The site on ADP-ribosylation factor like GTPase 5C posed a problem of mixed chemistry. A binder had to cover a helical patch of leucine, tyrosine and threonine while also satisfying the charged side chains and exposed backbone of the loops and strands beside it.

Target sequence: MPPEHKVIIVGLDNAGKTTILYQFLTNEVVHTCSTIGSNVEEIVFQRTHFLMWDLGGQEALRSTWETYYSNAEFVILVIDSTDRNRLSTSREELYKILAHEALQDASVLIFANKQDVKDSMTTAEISQFLTLSAIKDHPWHIQGCCALTGEGLLAGLQWMHSQATTN

Starting binder sequence: SPKTEEEIAFERMREEIRELIEYLEKEAGKDVEEILKEEGLDLDEIIYLAYGEQEATEENRRLALRAVRVLKNAKDQ

Predicted complex (target, then binder):
């Protein structure tokens, strides 16, 4: 039986995507996953289908992978809060994702990861740089987190859950 | 230099893989090689990943996550 919900998890290399998925798995949030190609990880949790995707390559959101992210309910964008130099790249990829036809109905959760590191960007700084307030046609939420400790992850999942039950 | 989040997470996954293999073979009496093979994973590669000297590359972290998932699923069966 196919999963009823799909979530794609995207972000630049070393943003913390794998660490977040490991936290989900360790806390029994994620019980099953499939690997789809070298750049896509698929994880299923309580009828939620997680697809992990590396951003920052020319191969992001290839048409050959459209069947895996079609009808996704959520996009999770993971930002390394210490990585100011690549924030513009993440912004460009976010807006490509928001404009993608297969993702037009998706809600967007941004994890601002590595908040435990001194002098990391605040969620407010990241939100302003990504111009999240300009996003009008997708529900969105930004959540500070530390993937290593799991802090903030539950709050993000709770927001996602509230969106899945809305309507 | 201090360990990165990625290096710390990788070592935690390696430790869990080692614990899961031990549990499945010694406590549950399950054939770990067959469990891994059914999911397209090679036992020798997973042993090298978990016990050898390995860097926390993106590829290694992904393989470790996949191994943890497969082995935890088998433990829960």
């Amino acid at each position: 039986m196919p999963p009823e919900h799909k979530v794609i998890i995207v972000g630049l290399d070393n943003a913390g995507k794998t660490t977040i998925l490991y936290q989900f798995l360790t806390n029994e949030v994620v019980h099953t996953c499939s690997t789809i190609g070298s750049n896509v990880e698929e994880i299923v949790f309580q009828r939620t289908h997680f697809l992990m995707w590396d951003l920052g390559g020319q191969e992001a959101l290839r048409s050959t992978w459209e069947t895996y992210y079609s009808n996704a309910e959520f996009v999770i964008l993971v930002i390394d809060s210490t990585d100011r130099n690549r924030l513009s790249t993440s912004r460009e990829e976010l807006y490509k994702i928001l404009a993608h036809e297969a993702l037009q109905d998706a809600s967007v959760l941004i994890f601002a990861n590595k908040q435990d590191v001194k002098d990391s960007m605040t969620t407010a700084e990241i939100s302003q740089f990504l111009t999240l307030s300009a996003i009008k046609d997708h529900p969105w939420h930004i959540q500070g987190c530390c993937a290593l400790t799991g802090e903030g992850l539950l709050a993000g999942l709770q927001w996602m859950h509230s969106q899945a039950t809305t309507n | 230099s201090p360990k990165t989040e990625e290096e710390i997470a990788f070592e935690r996954m390696r430790e869990e893989i080692r614990e899961l293999i031990e549990y499945l073979e010694k406590e549950a009496g399950k054939d770990v090689e067959e469990i891994l093979k059914e999911e397209g994973l090679d036992l020798d590669e997973i042993i090298y990943l978990a016990y050898g000297e390995q860097e926390a590359t993106e590829e290694n972290r992904r393989l470790a996550l996949r191994a943890v998932r497969v082995l935890k699923n088998a433990k829960d069966q």

This 77-residue minibinder met the target with helices 1 and 4. Each variant was made from the best design so far, called the reference, and compared with it. All structures were predicted and all outcomes came from comparing computed interface scores, so nothing was measured.

## Variant 1: Ile8 and Arg69

The first variant changed isoleucine 8 to glutamine and arginine 69 to lysine. Ile8, in helix 1, had rested on target Leu148, while Arg69, in helix 4, had touched target Thr32 and hydrogen-bonded to the Cys33 backbone. The pair was predicted to be tolerated, with no gain, so the reference stayed.

Gln8 still met Leu148, and Lys69 lay against target Leu25, Cys33 and Ile43 while bonding to the Glu42 backbone. Its new partners probably made up for those lost.

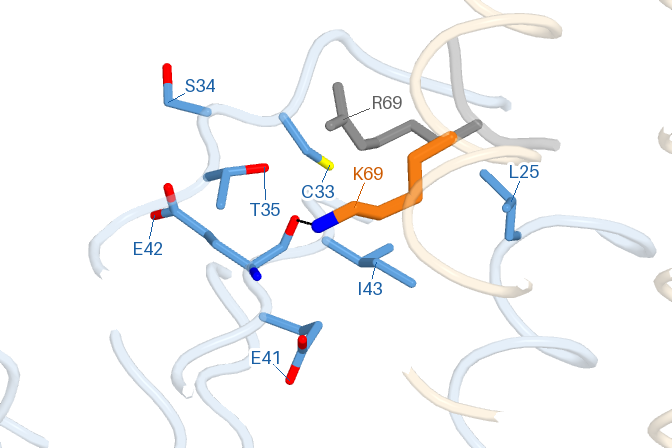
Arginine 69 to lysine, with the old side chain gray, the new one orange, and target residues including Leu25, Cys33 and Glu42 blue. Each close-up shows one of several predicted models, with close polar atoms joined by dashes; only those that persist from model to model count as bonds in the text.

## Variant 2: Glu5

In helix 1, the mutation was glutamate 5 to glutamine. Glu5 had contacted target Thr19, Lys114 and Leu148 and hydrogen-bonded to Asn113, close to the like charge of Asp116. The variant scored level with the reference and was not kept.

Gln5 retained Lys114 and Leu148 and bonded to Asp116 in place of Asn113. This suggested that the negative charge was dispensable when hydrogen bonding remained possible.

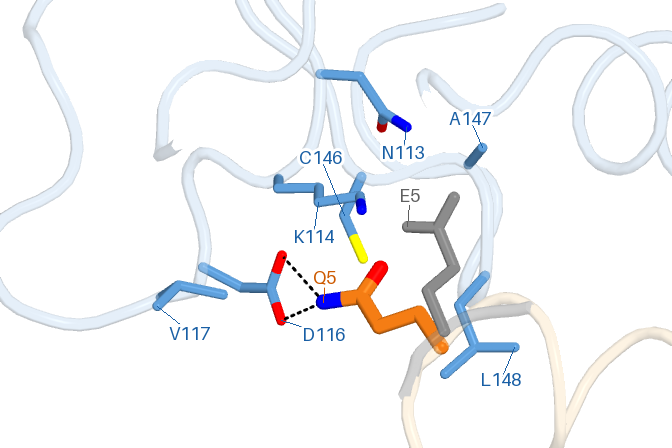
Glutamate 5 to glutamine, beside target Asn113, Lys114, Asp116 and Leu148.

## Variant 3: Arg69

Changing arginine 69 to tyrosine put a ring where the arginine had met target Thr32 and Cys33. The mutation was neutral in silico and was not carried forward.

Tyr69 spread across target Leu25, Ile43 and Val30 through Cys33, forming backbone hydrogen bonds, and binder Arg66 reached target Cys33 and Thr35. The contacts did not explain why this broader footprint brought no gain.

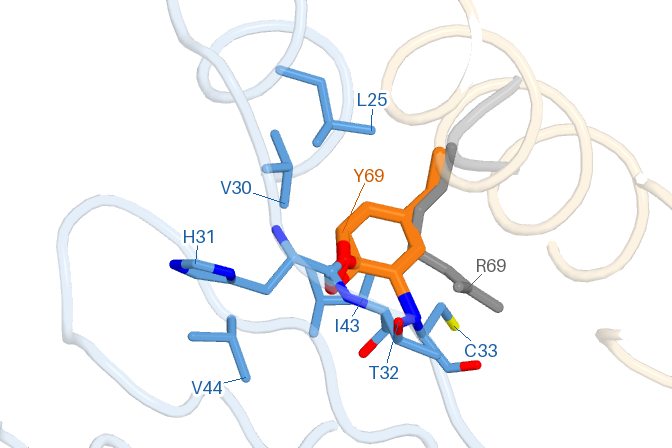
Arginine 69 to tyrosine, with target Leu25, Val30 through Cys33, and Ile43.

## Variant 4: Glu6 and Val68

This variant combined glutamate 6 to tyrosine with valine 68 to arginine. Glu6, in helix 1, had touched target Asn14 and formed a salt bridge with Lys114, and Val68, in helix 4, had leaned on target Tyr22 and Leu25. The result was a large predicted loss.

The binder could no longer be placed reliably. Losing the salt bridge or pushing a charge onto a hydrophobic patch could each have been responsible.

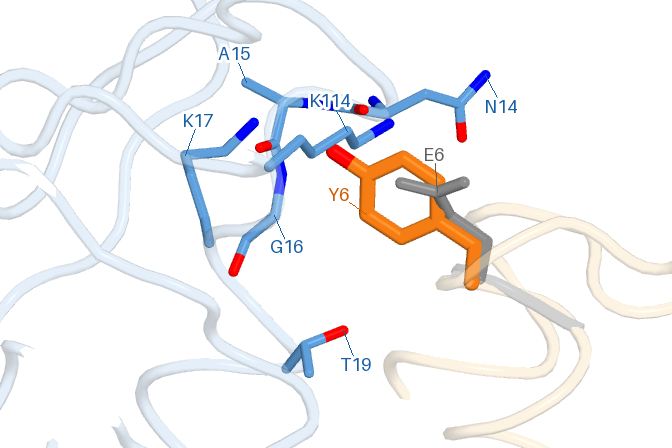
Glutamate 6 to tyrosine, overlaid on the reference pose near target Asn14 and Lys114.

## Variant 5: Glu5 and Arg12

Helix 1 received glutamate 5 to methionine and arginine 12 to tyrosine. Both old residues had touched target Leu148, with Arg12 bonding to its backbone and Glu5 to target Asn113. The variant underperformed severely in silico.

No dependable binding arrangement emerged. The loss of polar anchoring was a plausible cause, though neither mutation could be singled out.

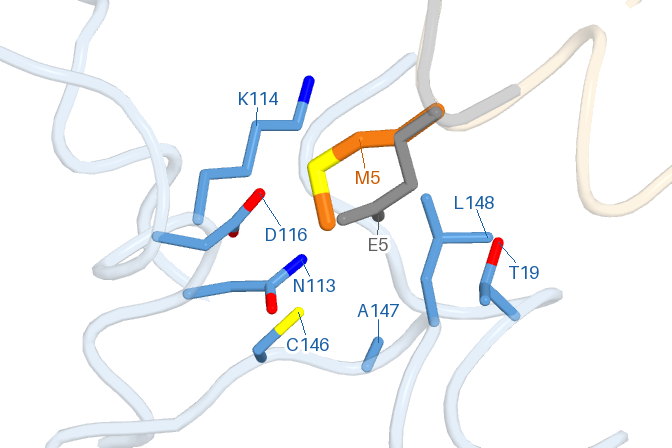
Glutamate 5 to methionine, overlaid on the reference pose near target Asn113, Lys114 and Leu148.

## Variant 6: Leu65

Next came leucine 65 to proline, in helix 4, where the leucine had nestled among target Thr18, Leu21 and Tyr22. This was predicted to be highly damaging.

The binder's placement became uncertain. Proline is shorter than leucine and lacks the backbone amide hydrogen that holds a helix together, so it may have disturbed both packing and fold.

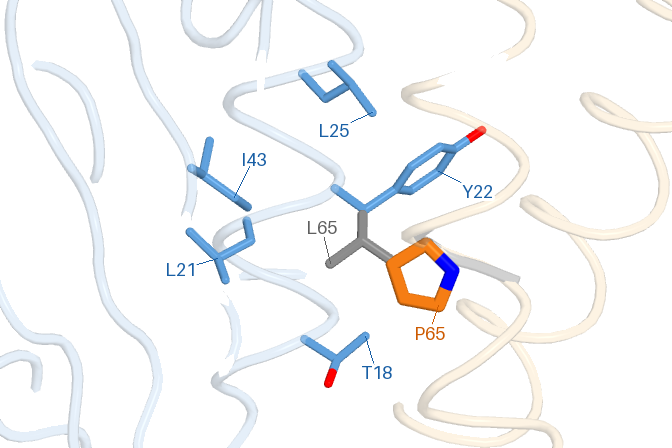
Leucine 65 to proline, overlaid on the reference pose near target Thr18, Leu21 and Tyr22.

## Variant 7: Met13

Mutating methionine 13 to serine shortened a helix 1 side chain that had lain across target Thr18 and Tyr22. By the score, the variant was far inferior.

The prediction did not settle on a complex. A small, polar serine probably could not cover the surface that methionine had buried.

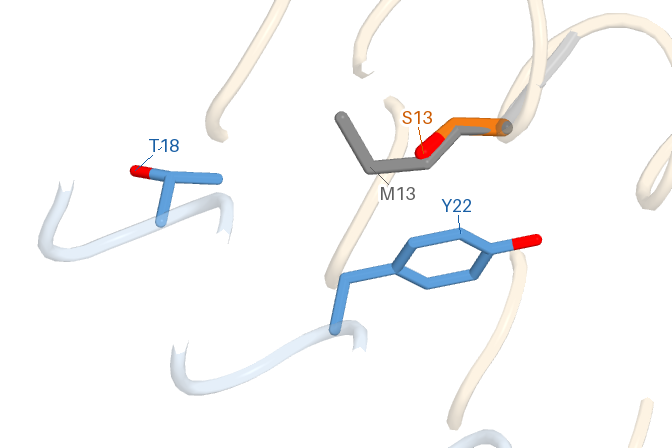
Methionine 13 to serine, overlaid on the reference pose near target Thr18 and Tyr22.

## Variant 8: Arg61

In helix 4, arginine 61 to asparagine replaced a residue that had hydrogen-bonded to target Asn14. The mutation was predicted to be tolerated, without displacing the reference.

Asn61 gave up that bond and touched target Thr18, which suggested that the bond was not essential.

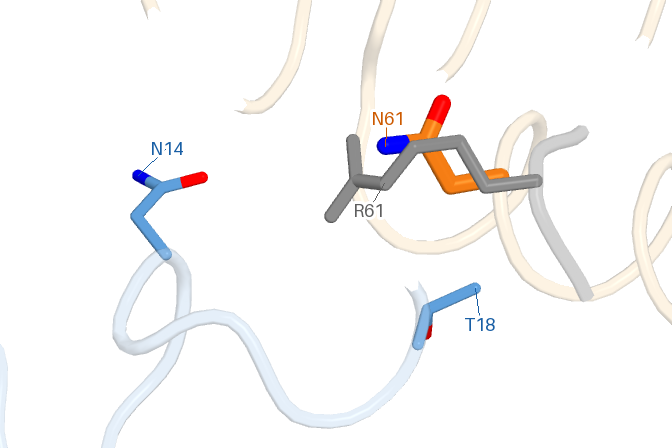
Arginine 61 to asparagine, beside target Asn14 and Thr18.

## Variant 9: Glu5

The mutation glutamate 5 to isoleucine put a branched hydrocarbon where the glutamate had bonded to target Asn113 and touched Thr19, Lys114 and Leu148. A large predicted loss followed.

There was no trustworthy complex to inspect. Since glutamine had been tolerated, the likely problem was isoleucine's shape or its inability to hydrogen-bond, more than the missing charge.

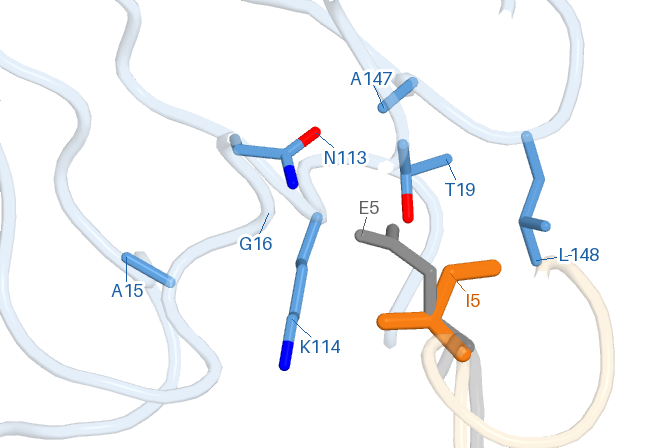
Glutamate 5 to isoleucine, overlaid on the reference pose near target Thr19, Asn113 and Lys114.

## Variant 10: Ala28 and Glu39

This variant paired alanine 28 to proline, in a loop, with glutamate 39 to tyrosine, in helix 2. Neither old residue had made a lasting contact with the target. The pair outperformed the reference in silico, and both mutations were carried forward.

Pro28 stayed off the interface, and Tyr39 only grazed target Thr35. Binder Arg66 gained target Ser38, Arg69 shifted from target Cys33 toward Thr35 and Glu41, and Arg62 lost target Met52 and its bond to Ser38. A stiffer loop or the new ring may have adjusted how helix 4 sat, but their effects could not be separated.

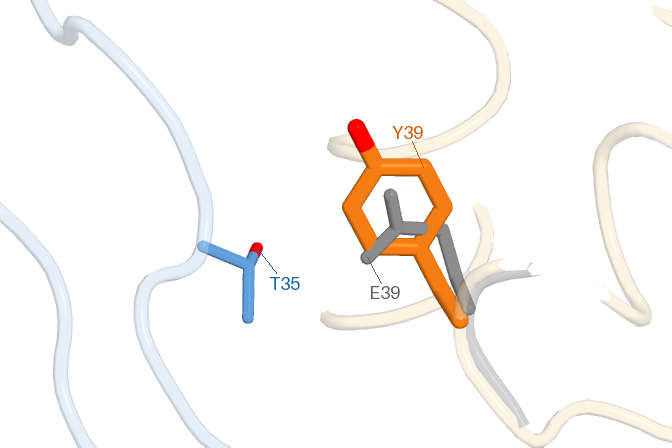
Glutamate 39 to tyrosine near target Thr35, with the old binder overlaid on the new pose.

## Variant 11: Glu5 and Arg61

The new reference received glutamate 5 to valine and arginine 61 to glutamate. Glu5 had bonded to target Asn113, while Arg61 had bonded to target Asn14 and touched Thr18. The combination scored far below the reference.

Val5 still touched target Lys114 and Leu148, and Glu61 still touched Thr18, but both hydrogen bonds vanished. A new bond from binder Glu58 to the target Gly57 backbone evidently did not compensate. The isoleucine result made valine a suspect, although the charge reversal could also have contributed.

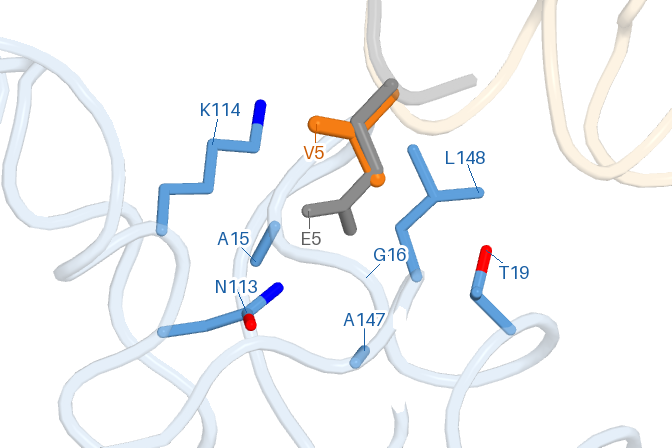
Glutamate 5 to valine, beside target Asn113, Lys114 and Leu148.

## Variant 12: Glu16

In helix 1, glutamate 16 to histidine altered a residue that had both touched and hydrogen-bonded to target Tyr22. The mutation was predicted to be advantageous and became part of the reference.

His16 kept both interactions, while the contacts from binder Arg66 to target Ser38 and from binder Arg69 to target Thr35 lapsed. A largely neutral ring may have suited the aromatic tyrosine better than a carboxylate did.

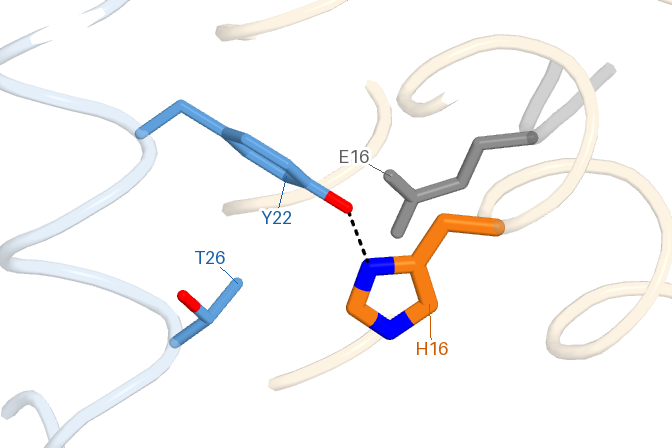
Glutamate 16 to histidine, beside target Tyr22 and Thr26.

## Variant 13: Glu6 and Leu65

Here glutamate 6 to leucine accompanied leucine 65 to isoleucine. Glu6 had engaged target Asn14 and Lys114, and Leu65 had sat among target Thr18, Leu21, Tyr22 and Ile43. Together they were predicted to be highly damaging.

The binder found no reliable position. Leucine could not form the salt bridge, and isoleucine's branching near the backbone may have fitted the patch poorly, so either could have mattered.

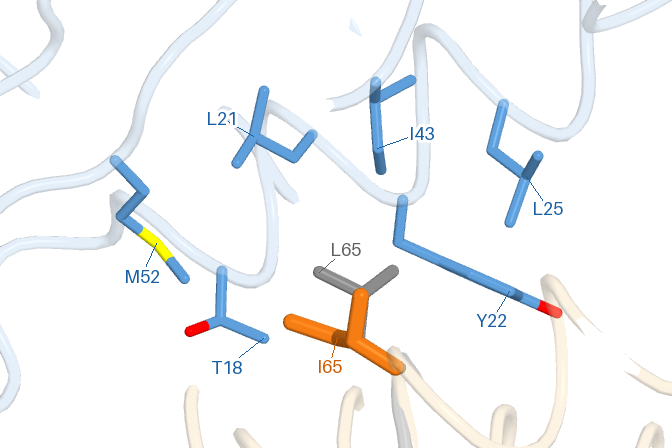
Leucine 65 to isoleucine, overlaid on the reference pose near target Leu21, Tyr22 and Ile43.

## Variant 14: Glu6

Changing glutamate 6 to aspartate shortened the acid that had touched target Asn14 and paired with Lys114. The variant underperformed in silico.

Asp6 only brushed target Asn14, Thr19 and Lys114, and the salt bridge disappeared, although binder Glu5 and Arg12 gained contacts with target Leu148. Because the charge was unchanged, the loss probably reflected insufficient reach.

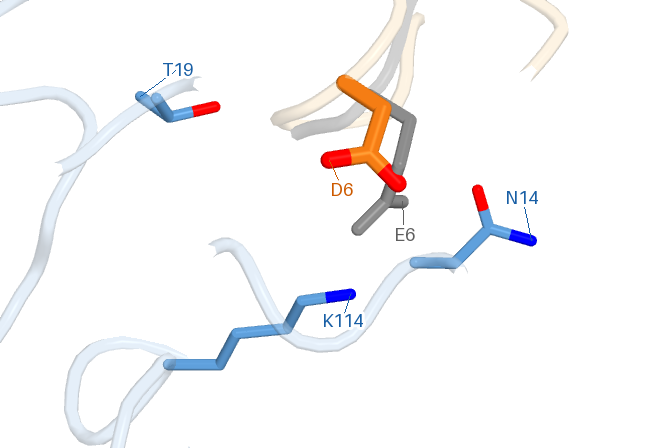
Glutamate 6 to aspartate, beside target Asn14, Thr19 and Lys114.

## Variant 15: Ile8

The mutation isoleucine 8 to arginine changed a side chain that had rested on target Leu148. It brought a large predicted loss.

The modelled complex was too uncertain to interpret. Glutamine had been tolerated here in the first variant, so arginine's charge or length was a likelier cause than polarity alone.

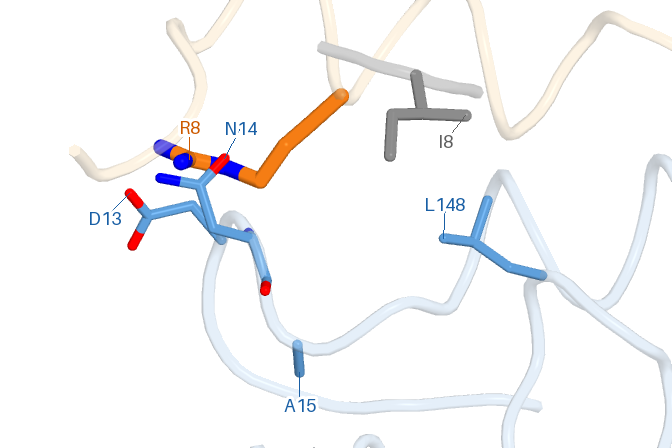
Isoleucine 8 to arginine, overlaid on the reference pose near target Asp13, Asn14 and Leu148.

## Variant 16: Leu65

With leucine 65 to phenylalanine, an aromatic ring took the place of the side chain touching target Thr18, Leu21, Tyr22 and Ile43. The variant was far inferior by the score.

No convincing placement was found. Phenylalanine preserved hydrophobicity, so the site probably also selected for size and shape.

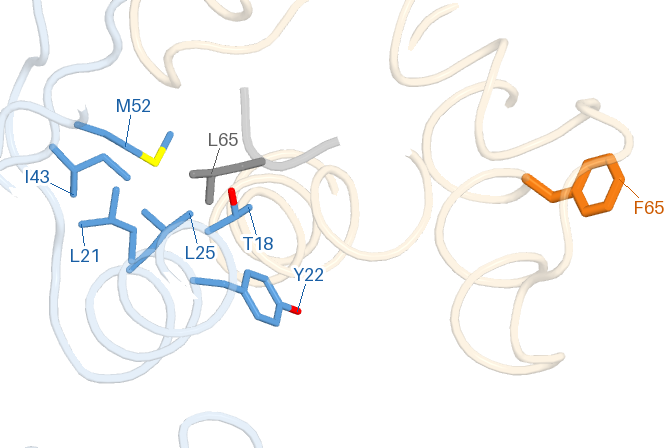
Leucine 65 to phenylalanine, overlaid on the reference pose near target Leu21, Tyr22 and Ile43.

## Variant 17: Glu58

Helix 4 received glutamate 58 to asparagine. Glu58 had touched target Asp13, bonded to the Asn14 backbone and formed a salt bridge with Lys17, while lying near the like charge of Asp54. In silico, the variant underperformed by a wide margin.

The binding geometry became unreliable. Losing the reach and charge needed for Lys17 probably outweighed any relief from repulsion.

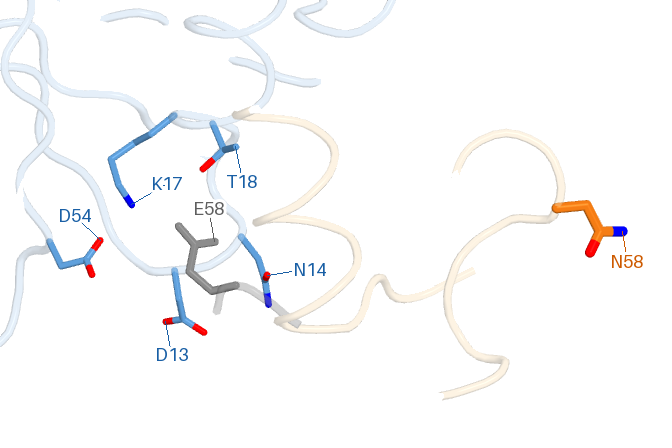
Glutamate 58 to asparagine, overlaid on the reference pose near target Asp13, Lys17 and Asp54.

## Variant 18: Asp44

In helix 3, aspartate 44 to glutamate lengthened a residue that had made no persistent target contact. The outcome was a predicted gain, and the variant became the reference.

Glu44 also stayed off the interface, but binder Arg62 gained a bond to the target Asp54 backbone, and binder Arg66 regained target Ser38. The effect was presumably indirect, perhaps because glutamate favors helices more than aspartate does.

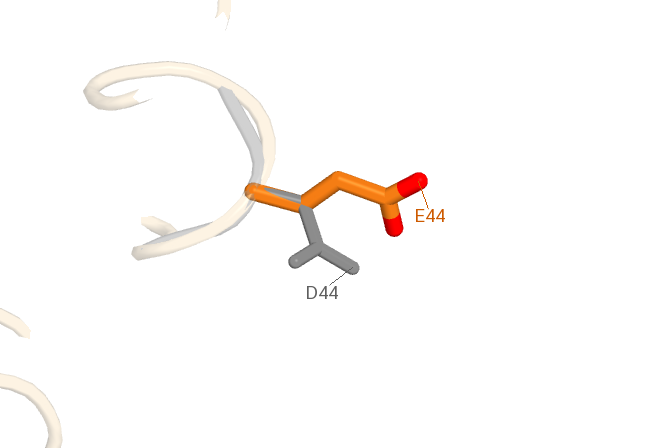
Aspartate 44 to glutamate, with the old binder overlaid on the new pose and no target residue near enough to draw.

## The resulting design and its lessons

Variant 18 was the best overall, far superior to the start by the score. It carried glutamate 16 to histidine, alanine 28 to proline, glutamate 39 to tyrosine and aspartate 44 to glutamate.

Final binder sequence: SPKTEEEIAFERMREHIRELIEYLEKEPGKDVEEILKEYGLDLEEIIYLAYGEQEATEENRRLALRAVRVLKNAKDQ

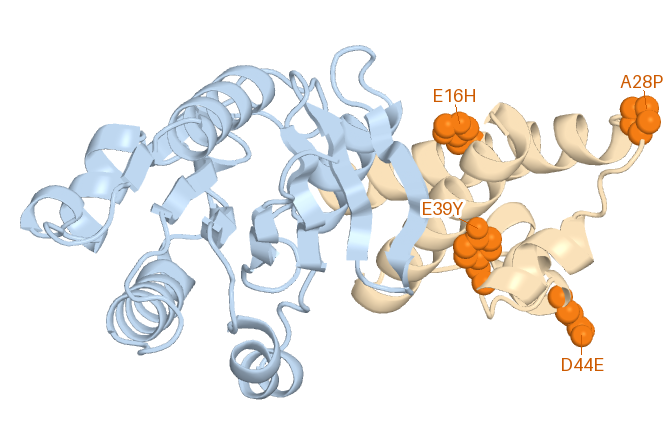
The final complex, with the target pale blue, the binder pale orange and the mutated side chains as orange spheres.

The predictions favored a closely fitted hydrophobic center, with binder Met13 and Leu65 covering the target helix around Thr18 and Tyr22. Binder Val68 lay alongside on target Tyr22 and Leu25, and histidine was preferred to glutamate at binder position 16. Around this center, the models favored long acidic side chains at positions 6 and 58, reaching target Lys114 and Lys17, and a hydrogen-bonding glutamate or glutamine at position 5. Binder Arg62 paired with target Asp54 but was never varied.

Binder position 61 accepted asparagine and position 69 accepted lysine or tyrosine, while further predicted gains came from outside the main interface, through Glu44 and the pair of Pro28 and Tyr39. The predictions argued against a hydrophobic residue at binder position 5, shorter side chains at 6 or 58, arginine at 8, a small polar residue at 13, and proline or a bulky ring at 65.